# Mutations in an antibody Fv against a YgiT-type zinc finger protein

A methionine in a loop between two cysteines marks the site on this target, a YgiT-type zinc finger protein from Selenomonas, possibly one domain of it. All structures and effects on binding described here are inferred by computation, not observed.

Target: MKRTLDNEITCMVCGGDAILKYGDYERNGIVHHDFPYWECSQCGEKHYDIDMLIELDEREKKVKATA

Starting Fv: VH: DVQLQESGPGLVKPSQSLSLTCTVTGYPITPFNLQNWIRQFPGNKLEWMGYISSSGSTNYNPSLKSRISITRDTSKNQFFLQLNSVTTEDTATYYCAIISYSFSYWGQGTLVTVSA VL: DIVLTQSPTIMSVSPGEKVTLTCSASSSVNKKILYWYQQKPGSSPKVWIYSTSNLASGVPARFSGSGSGTSYSLTISSMEAEDAASYFCLQNDKGRFTFGGGTKLELK

The two are predicted to dock like this:
């Protein structure tokens, strides 16, 4: 299942606006480029989408299989 | 499959400290927004106790602020509750929970009874 | 501190009937971080609706949510036996969560 990511959500830590951004995310020795997250413009807290986090598992399996 | 499991003593004496561990398996805890402790009293009322965020900042229910500490060990994929100076009013089922914008994962809950 | 009030404490509904559960707040709540949780006996709560109106993954389409300001509702278009559970609203005010007292929904 895929859903469109909202451009903006409410920060769960401070109540400010968290804006959709893309950047590098490093996990298990792998750098994932253009990975989506929301960053609060007020406090800087990052929020991640569960579907995108699950996709990281699949990407890492492919990297291991080809390494 | 993200799974959470509470562990710790089920019986605590008044004036002692309650310490619980939440062990998370199936996924690292670091990308999840809020790692929470929530308790449910006899009669089913839920109370949010506090969280530690993905960045490591903490926030606590003001009613517990002088007695509560939430910490974590990301290398073990665990987060912890300490509640000091307990009374019988702290008897409840304690849940650890990951709460994020659009999803949550909860442990099964552990009953903690505070009794002489 | 925002108080969430859910009334009635217990609601009995016949199969196939429309259900409306309400959550009233003592002051305005940010609808983008207003949640509904479902809890069945012996189980932990599960997020059911997030951001007032968005169904969590796996939630049947007969559920919907609405509201703004101090008044929020969860609606089931046609009651089914599996919907019997306790429902809690939850709000987040600048990092402080508070739960409503819950409504136990029973099948009549």
């Amino acid at each position: 299942m895929k859903r469109t990511l909202d451009n903006e959500i409410t920060c769960m830590v401070c109540g400010g606006d968290a804006i959709l951004k893309y950047g590098d995310y490093e996990r298990n020795g792998i750098v994932h480029h253009d990975f989506p997250y929301w960053e609060c413009s007020q406090c800087g807290e990052k929020h991640y989408d569960i579907d995108m986090l699950i996709e990281l598992d699949e990407r890492e399996k492919k990297v291991k299989a080809t390494a | 499959d993200v799974q959470l499991q509470e562990s710790g003593p089920g019986l605590v004496k008044p004036s002692q400290s309650l310490s619980l561990t939440c062990t998370v398996t199936g996924y690292p805890i670091t990308p999840f927004n809020l790692q929470n402790w929530i308790r449910q009293f006899p009669g089913n009322k839920l109370e949010w106790m506090g969280y530690i965020s993905s960045s490591g900042s903490t926030n606590y229910n003001p009613s517990l602020k002088s007695r509560i500490s939430i910490t974590r060990d990301t290398s073990k994929n665990q987060f912890f509750l300490q509640l000091n100076s307990v009374t019988t009013e702290d008897t409840a089922t304690y849940y650890c929970a990951i709460i994020s914008y659009s999803f949550s994962y909860w442990g099964q809950g552990t009953l903690v009874t505070v009794s002489a | 501190d925002i108080v969430l009030t859910q009334s009635p404490t217990i609601m009995s509904v016949s199969p196939g009937e429309k259900v409306t559960l309400t959550c009233s707040a003592s002051s305005s709540v940010n609808k983008k971080i207003l949640y509904w949780y479902q809890q069945k006996p012996g189980s932990s709560p599960k997020v059911w609706i997030y951001s007032t109106s968005n169904l969590a993954s796996g939630v049947p389409a007969r559920f919907s949510g609405s509201g703004s300001g101090t008044s929020y509702s969860l609606t089931i278009s046609s009651m089914e036996a599996e919907d019997a559970a306790s429902y809690f609203c939850l709000q987040n005010d600048k990092g402080r969560f508070t739960f409503g007292g819950g409504t136990k929904l029973e099948l009549k």

Numbering is sequential along each chain. Binder residues are labelled heavy or light, and unlabelled residues are the target's. Initially, heavy L34, light N92 and light F97 surround the methionine, M12. Heavy CDR-H2 serines hydrogen-bond to E45, and heavy-chain aromatics cover I50 and L53 on a helix. Each variant is built on, and compared with, the best design so far.

## Heavy T30F + I99V

This pair underperforms the starting design in silico and is dropped. Heavy position 30, in CDR-H1, has no stable contact with either side chain, and heavy position 99 only grazes M12 with either. Heavy S53 loses its hydrogen bond to E45, but the mutated residues' own contacts do not explain the decline.

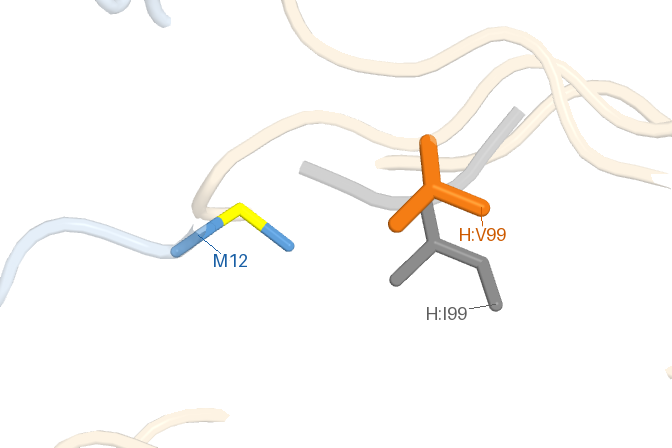
Heavy I99V beside M12, with the old side chain gray, the new one orange and target residues blue. Here and below, any dashes link polar atoms that lie close in one sampled model; the description keeps to bonds found in a majority of the models.

## Heavy Y101L + light N92L + light G95S

The variant is far less likely to bind, by the model, and has no reliable docked structure. Originally, heavy Y101 hydrogen-bonds to D6 and rests on I9, while light N92 and light G95, in CDR-L3, bond to the backbone of M12 and V13. Leucine side chains cannot make such bonds, although no single mutation can be blamed.

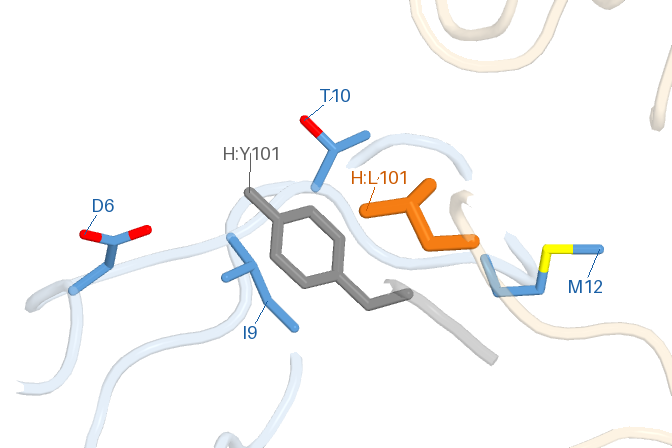
Heavy Y101L with D6, I9, T10 and M12.

## Heavy S100K + light N92G

These two mutations are predicted to bind far worse, again leaving the placement uncertain. Lysine brings a charge to a CDR-H3 position bordering the nonpolar M12, and glycine removes the light N92 amide that bonds to that residue's backbone. Either could be responsible.

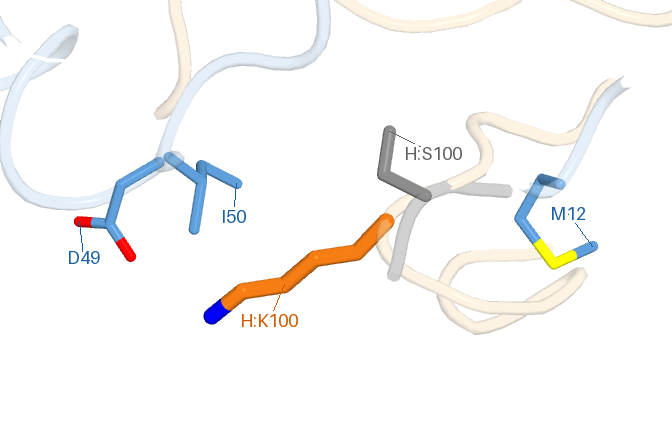
Heavy S100K near M12, D49 and I50.

## Heavy S54D + Y101L

Predicted binding is about unchanged, so the starting design stays. Heavy D54 keeps a backbone hydrogen bond to E45 but replaces the side-chain bond with a nearby like charge. Heavy L101 gives up D6 and lies against I9, W38 and H47, which may compensate. This tolerance points to the light-chain mutations in the earlier heavy Y101L variant.

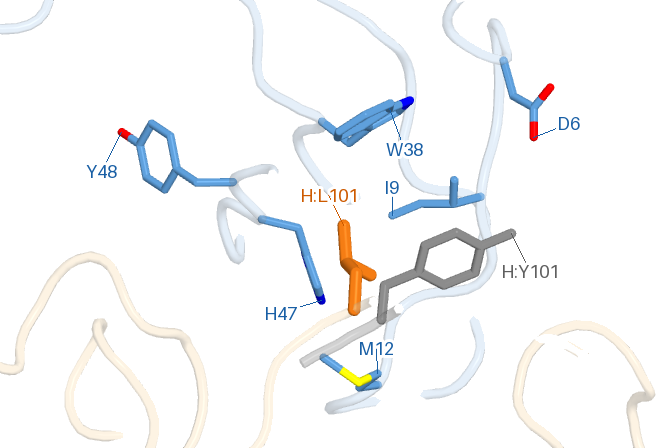
Heavy Y101L among D6, I9, W38 and H47.

## Heavy Y27N + L34V

The pair is computed to be neutral and is not kept. In CDR-H1, heavy N27 retains the hydrogen bond to R27 but loses the tyrosine's contacts with L53 and D57. Heavy V34 still meets M12, suggesting that neither larger side chain is essential.

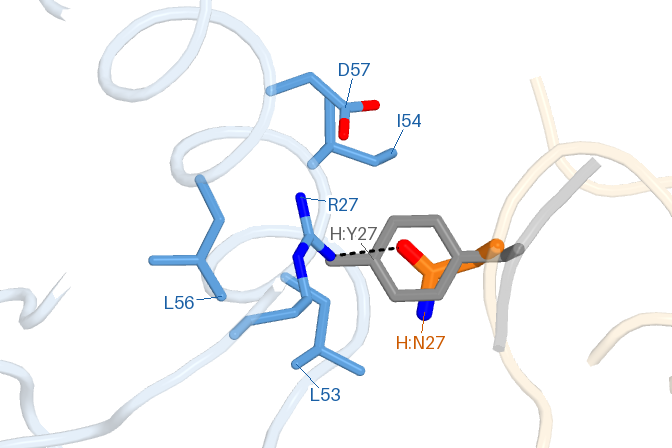
Heavy Y27N with R27, L53 and D57.

## Heavy S100F + heavy F103Y + light K32R

This combination outperforms the starting design in silico and is carried forward. Where serine only skimmed M12, heavy F100 nestles against I9, M12, W38 and H47, a largely nonpolar pocket suited to a ring. Heavy Y103 keeps the I50 contact and adds hydrogen bonds to D49 and D51. In CDR-L1, light R32 forms a salt bridge with E8, which the lysine hardly reached. All three may contribute.

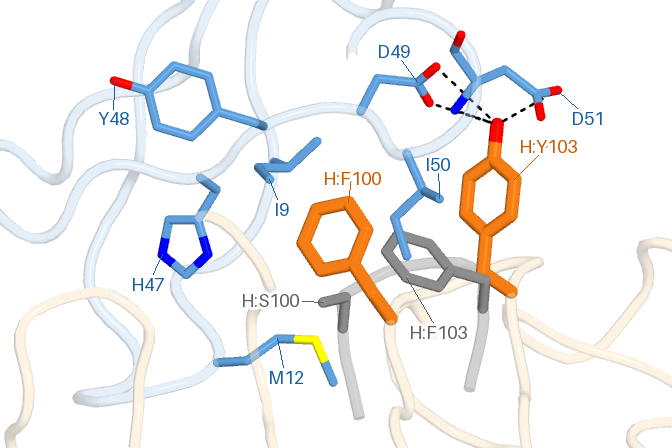
Heavy F103Y and S100F with I9, M12, H47, D49, I50 and D51.

## Heavy F32I + S57K

The variant is more likely to bind, by the model, and both mutations are kept. Heavy I32 makes much less contact with I50 and L53 than the phenylalanine does. In CDR-H2, heavy K57 replaces an unengaged serine, forming a salt bridge with E45 and a hydrogen bond to the C43 backbone. These polar gains plausibly outweigh the lost packing.

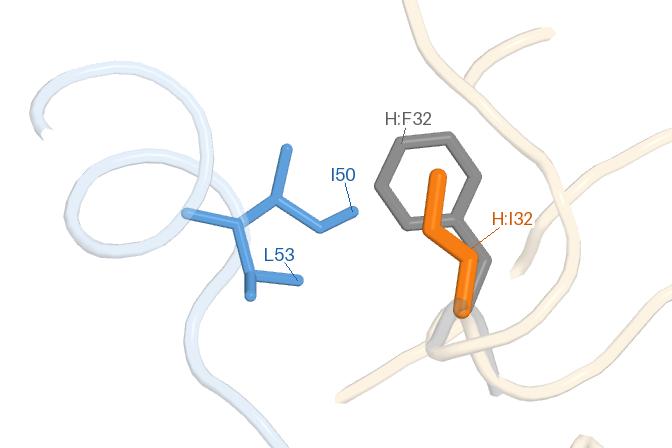
Heavy F32I beside I50 and L53.

## Heavy Y103F + light R32V + light K94N

Together these are computed to be unfavorable. Without its hydroxyl, heavy F103 retains only I50, and light V32 cannot pair with E8. Light position 94 remains marginal to V13, C14 and G15. Lost bonds to the target's acidic side chains are the likely cost.

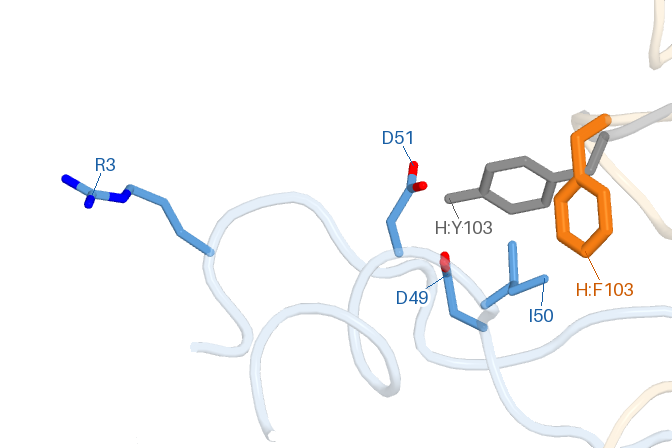
Heavy Y103F with D49, I50 and D51.

## Heavy Y27I + light I33L + light Y35D

This variant is predicted to bind better and becomes the best design so far. Heavy I27 trades the tyrosine's hydrogen bonds and I54 contact for nonpolar packing against I50 and L53. Light L33 keeps T10 but leaves M12, and light D35 loses the tyrosine's M12 contact. Nearby, heavy P31 settles against Y48 and heavy N33 against E45 and H47, while heavy K57 loses its bond to C43. A better CDR-H1 fit may explain the gain, though no mutation is isolated.

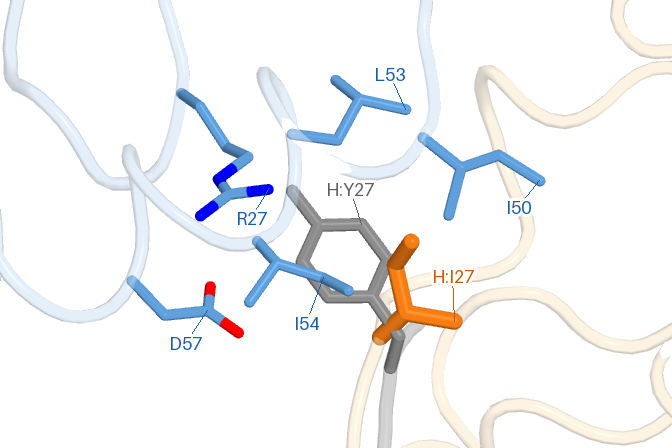
Heavy Y27I with R27, I50, L53 and I54.

## Heavy S53H + I98D + F100H

The trio underperforms the best design so far by a wide margin in silico. Heavy H53 preserves a hydrogen bond to E45, but the more polar heavy H100 gives up the pocket, only brushing M12 and Y48. Heavy D98 places a charge near the nonpolar I50. Both CDR-H3 changes probably hurt, and heavy N33 also loses E45.

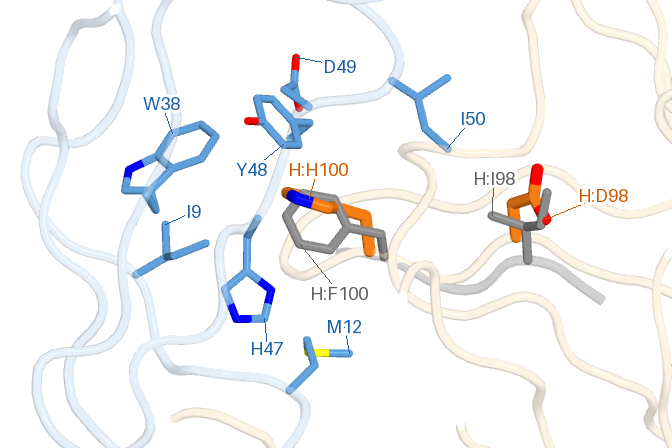
Heavy F100H and I98D with I9, M12, W38, H47 and I50.

## Heavy L34M + Y51K + F100L

The model makes this variant less likely to bind. Heavy M34 maintains the M12 contact, and heavy position 51 remains peripheral. Heavy L100 meets M12 and I50 but misses I9, W38 and H47, suggesting that hydrophobicity alone does not replace the ring. Heavy N33 again loses E45.

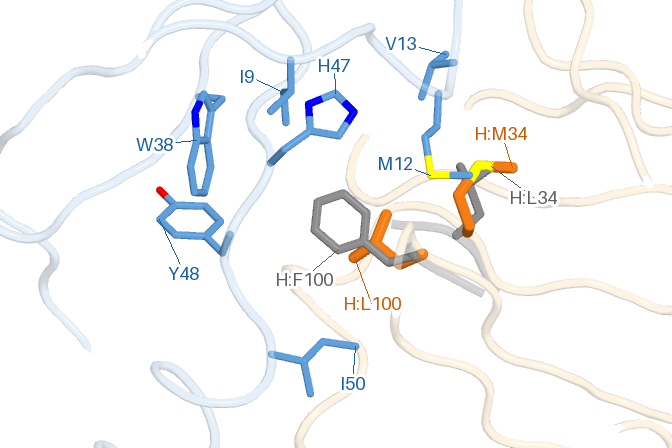
Heavy F100L and L34M with I9, M12, W38, H47 and I50.

## Heavy K57S + heavy F100S + light N92A

Predicted binding is much worse with these smaller side chains. Heavy S100 vacates the pocket, and light A92 cannot hydrogen-bond to the M12 backbone. Heavy K57 is only loosely engaged by this stage, so its removal probably matters less. Heavy S53 and heavy S54 also each lose a bond to E45.

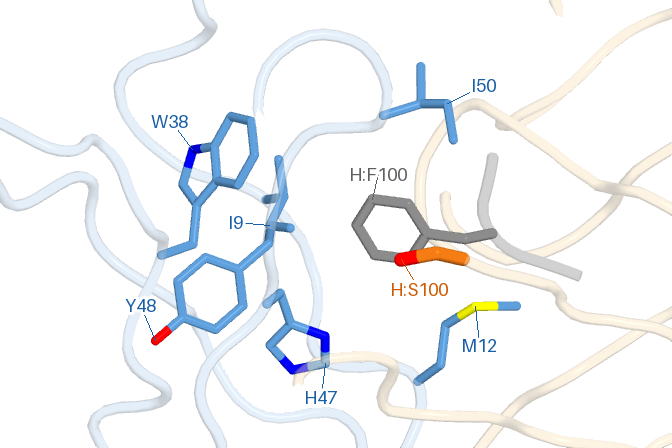
Heavy F100S with I9, M12, W38 and H47.

## Heavy K57R + heavy Y103K + light K94R

The variant performs about equally in silico and is not adopted. Heavy K103 keeps I50 and exchanges the tyrosine's hydrogen bonds for a salt bridge with D51, so a positive charge seems a workable alternative there. Heavy R57 restores bonds to C43 and E45, while heavy S54 loses bonds to E45 and K46. Light R94 rests on C14, as the lysine does.

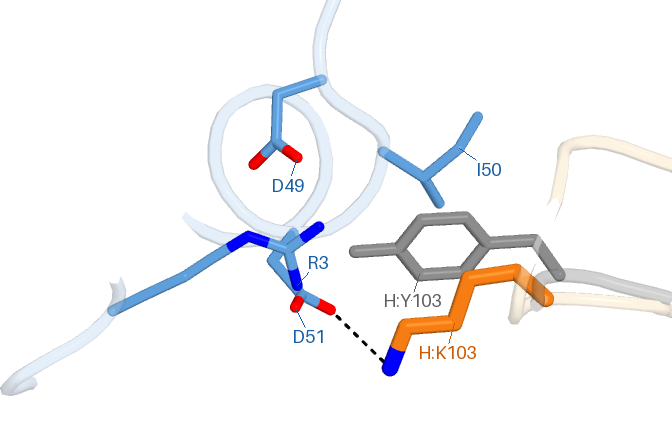
Heavy Y103K with D49, I50 and D51.

## Heavy S55G + heavy F100D + light R32L

This set is computed to be unfavorable. Heavy G55 keeps only its backbone bond to E45, heavy D100 abandons the pocket for I50, and light L32 forfeits the E8 salt bridge. New hydrogen bonds from heavy Y51 and heavy Y101 to the M12 backbone apparently fail to compensate.

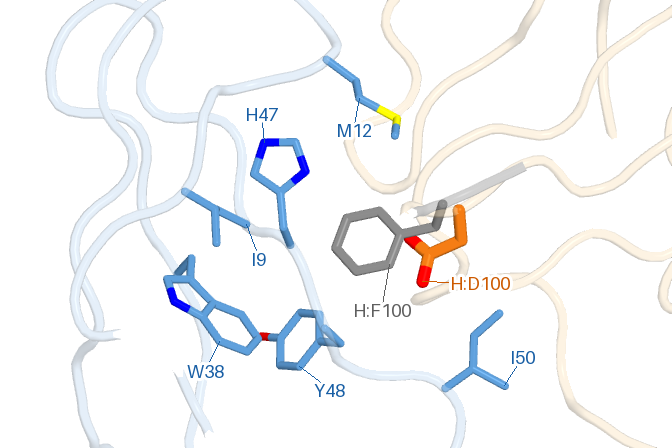
Heavy F100D with I9, M12, W38, H47 and I50.

## Heavy P31H + N33D + F100L

The variant is predicted to bind far worse. Heavy H31 leaves Y48 and gains hydrogen bonds to Y25 and R27. Heavy D33 contacts H47 but loses the asparagine's bonds to E45 and the K46 backbone, plausibly through repulsion by E45. Heavy L100 reaches only I50, so the emptied pocket probably adds to the loss.

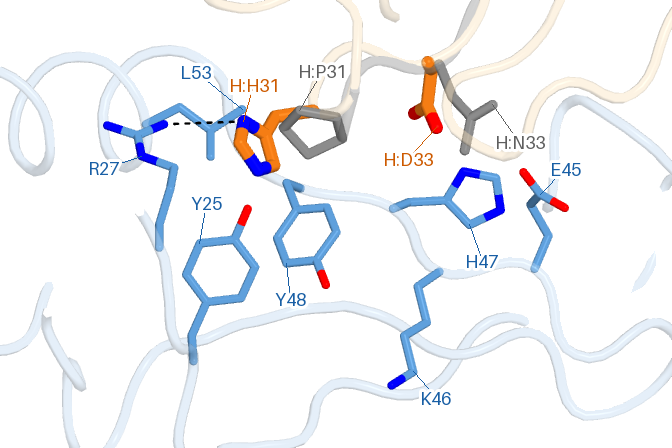
Heavy P31H and N33D with Y25, R27, E45, K46, H47 and Y48.

## What the predictions favor

The best design overall carries heavy Y27I + F32I + S57K + S100F + F103Y and light K32R + I33L + Y35D. It is predicted to bind far better than the starting design, with a confidently modelled interface.

Final Fv: VH: DVQLQESGPGLVKPSQSLSLTCTVTGIPITPINLQNWIRQFPGNKLEWMGYISSSGKTNYNPSLKSRISITRDTSKNQFFLQLNSVTTEDTATYYCAIIFYSYSYWGQGTLVTVSA VL: DIVLTQSPTIMSVSPGEKVTLTCSASSSVNKRLLDWYQQKPGSSPKVWIYSTSNLASGVPARFSGSGSGTSYSLTISSMEAEDAASYFCLQNDKGRFTFGGGTKLELK

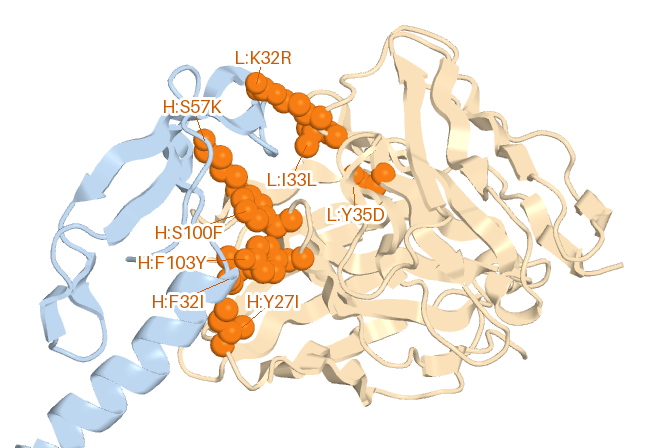
The final complex, with the target pale blue, the binder pale orange and side chains that differ from the start as orange spheres.

Because mutations come in groups, preferences at single positions are inferences. The predictions favor phenylalanine at heavy 100, filling the pocket of I9, M12, W38 and H47, and asparagine at light 92, bonding to the M12 backbone. Every variant replacing either residue fares worse. Nonpolar side chains at heavy 34 and light 97 also cover M12, while isoleucines at heavy 27 and heavy 32 suit the helix around I50 and L53.

The acidic surroundings favor hydrogen-bond donors or positive charges: tyrosine or lysine at heavy 103 for D51, arginine at light 32 for E8, and heavy N33 with the heavy 53–55 serines for E45. The predictions argue against smaller or polar replacements for heavy F100, aspartate at heavy 33 or heavy 98, and nonpolar residues that remove the bonds to E8, D49 and D51.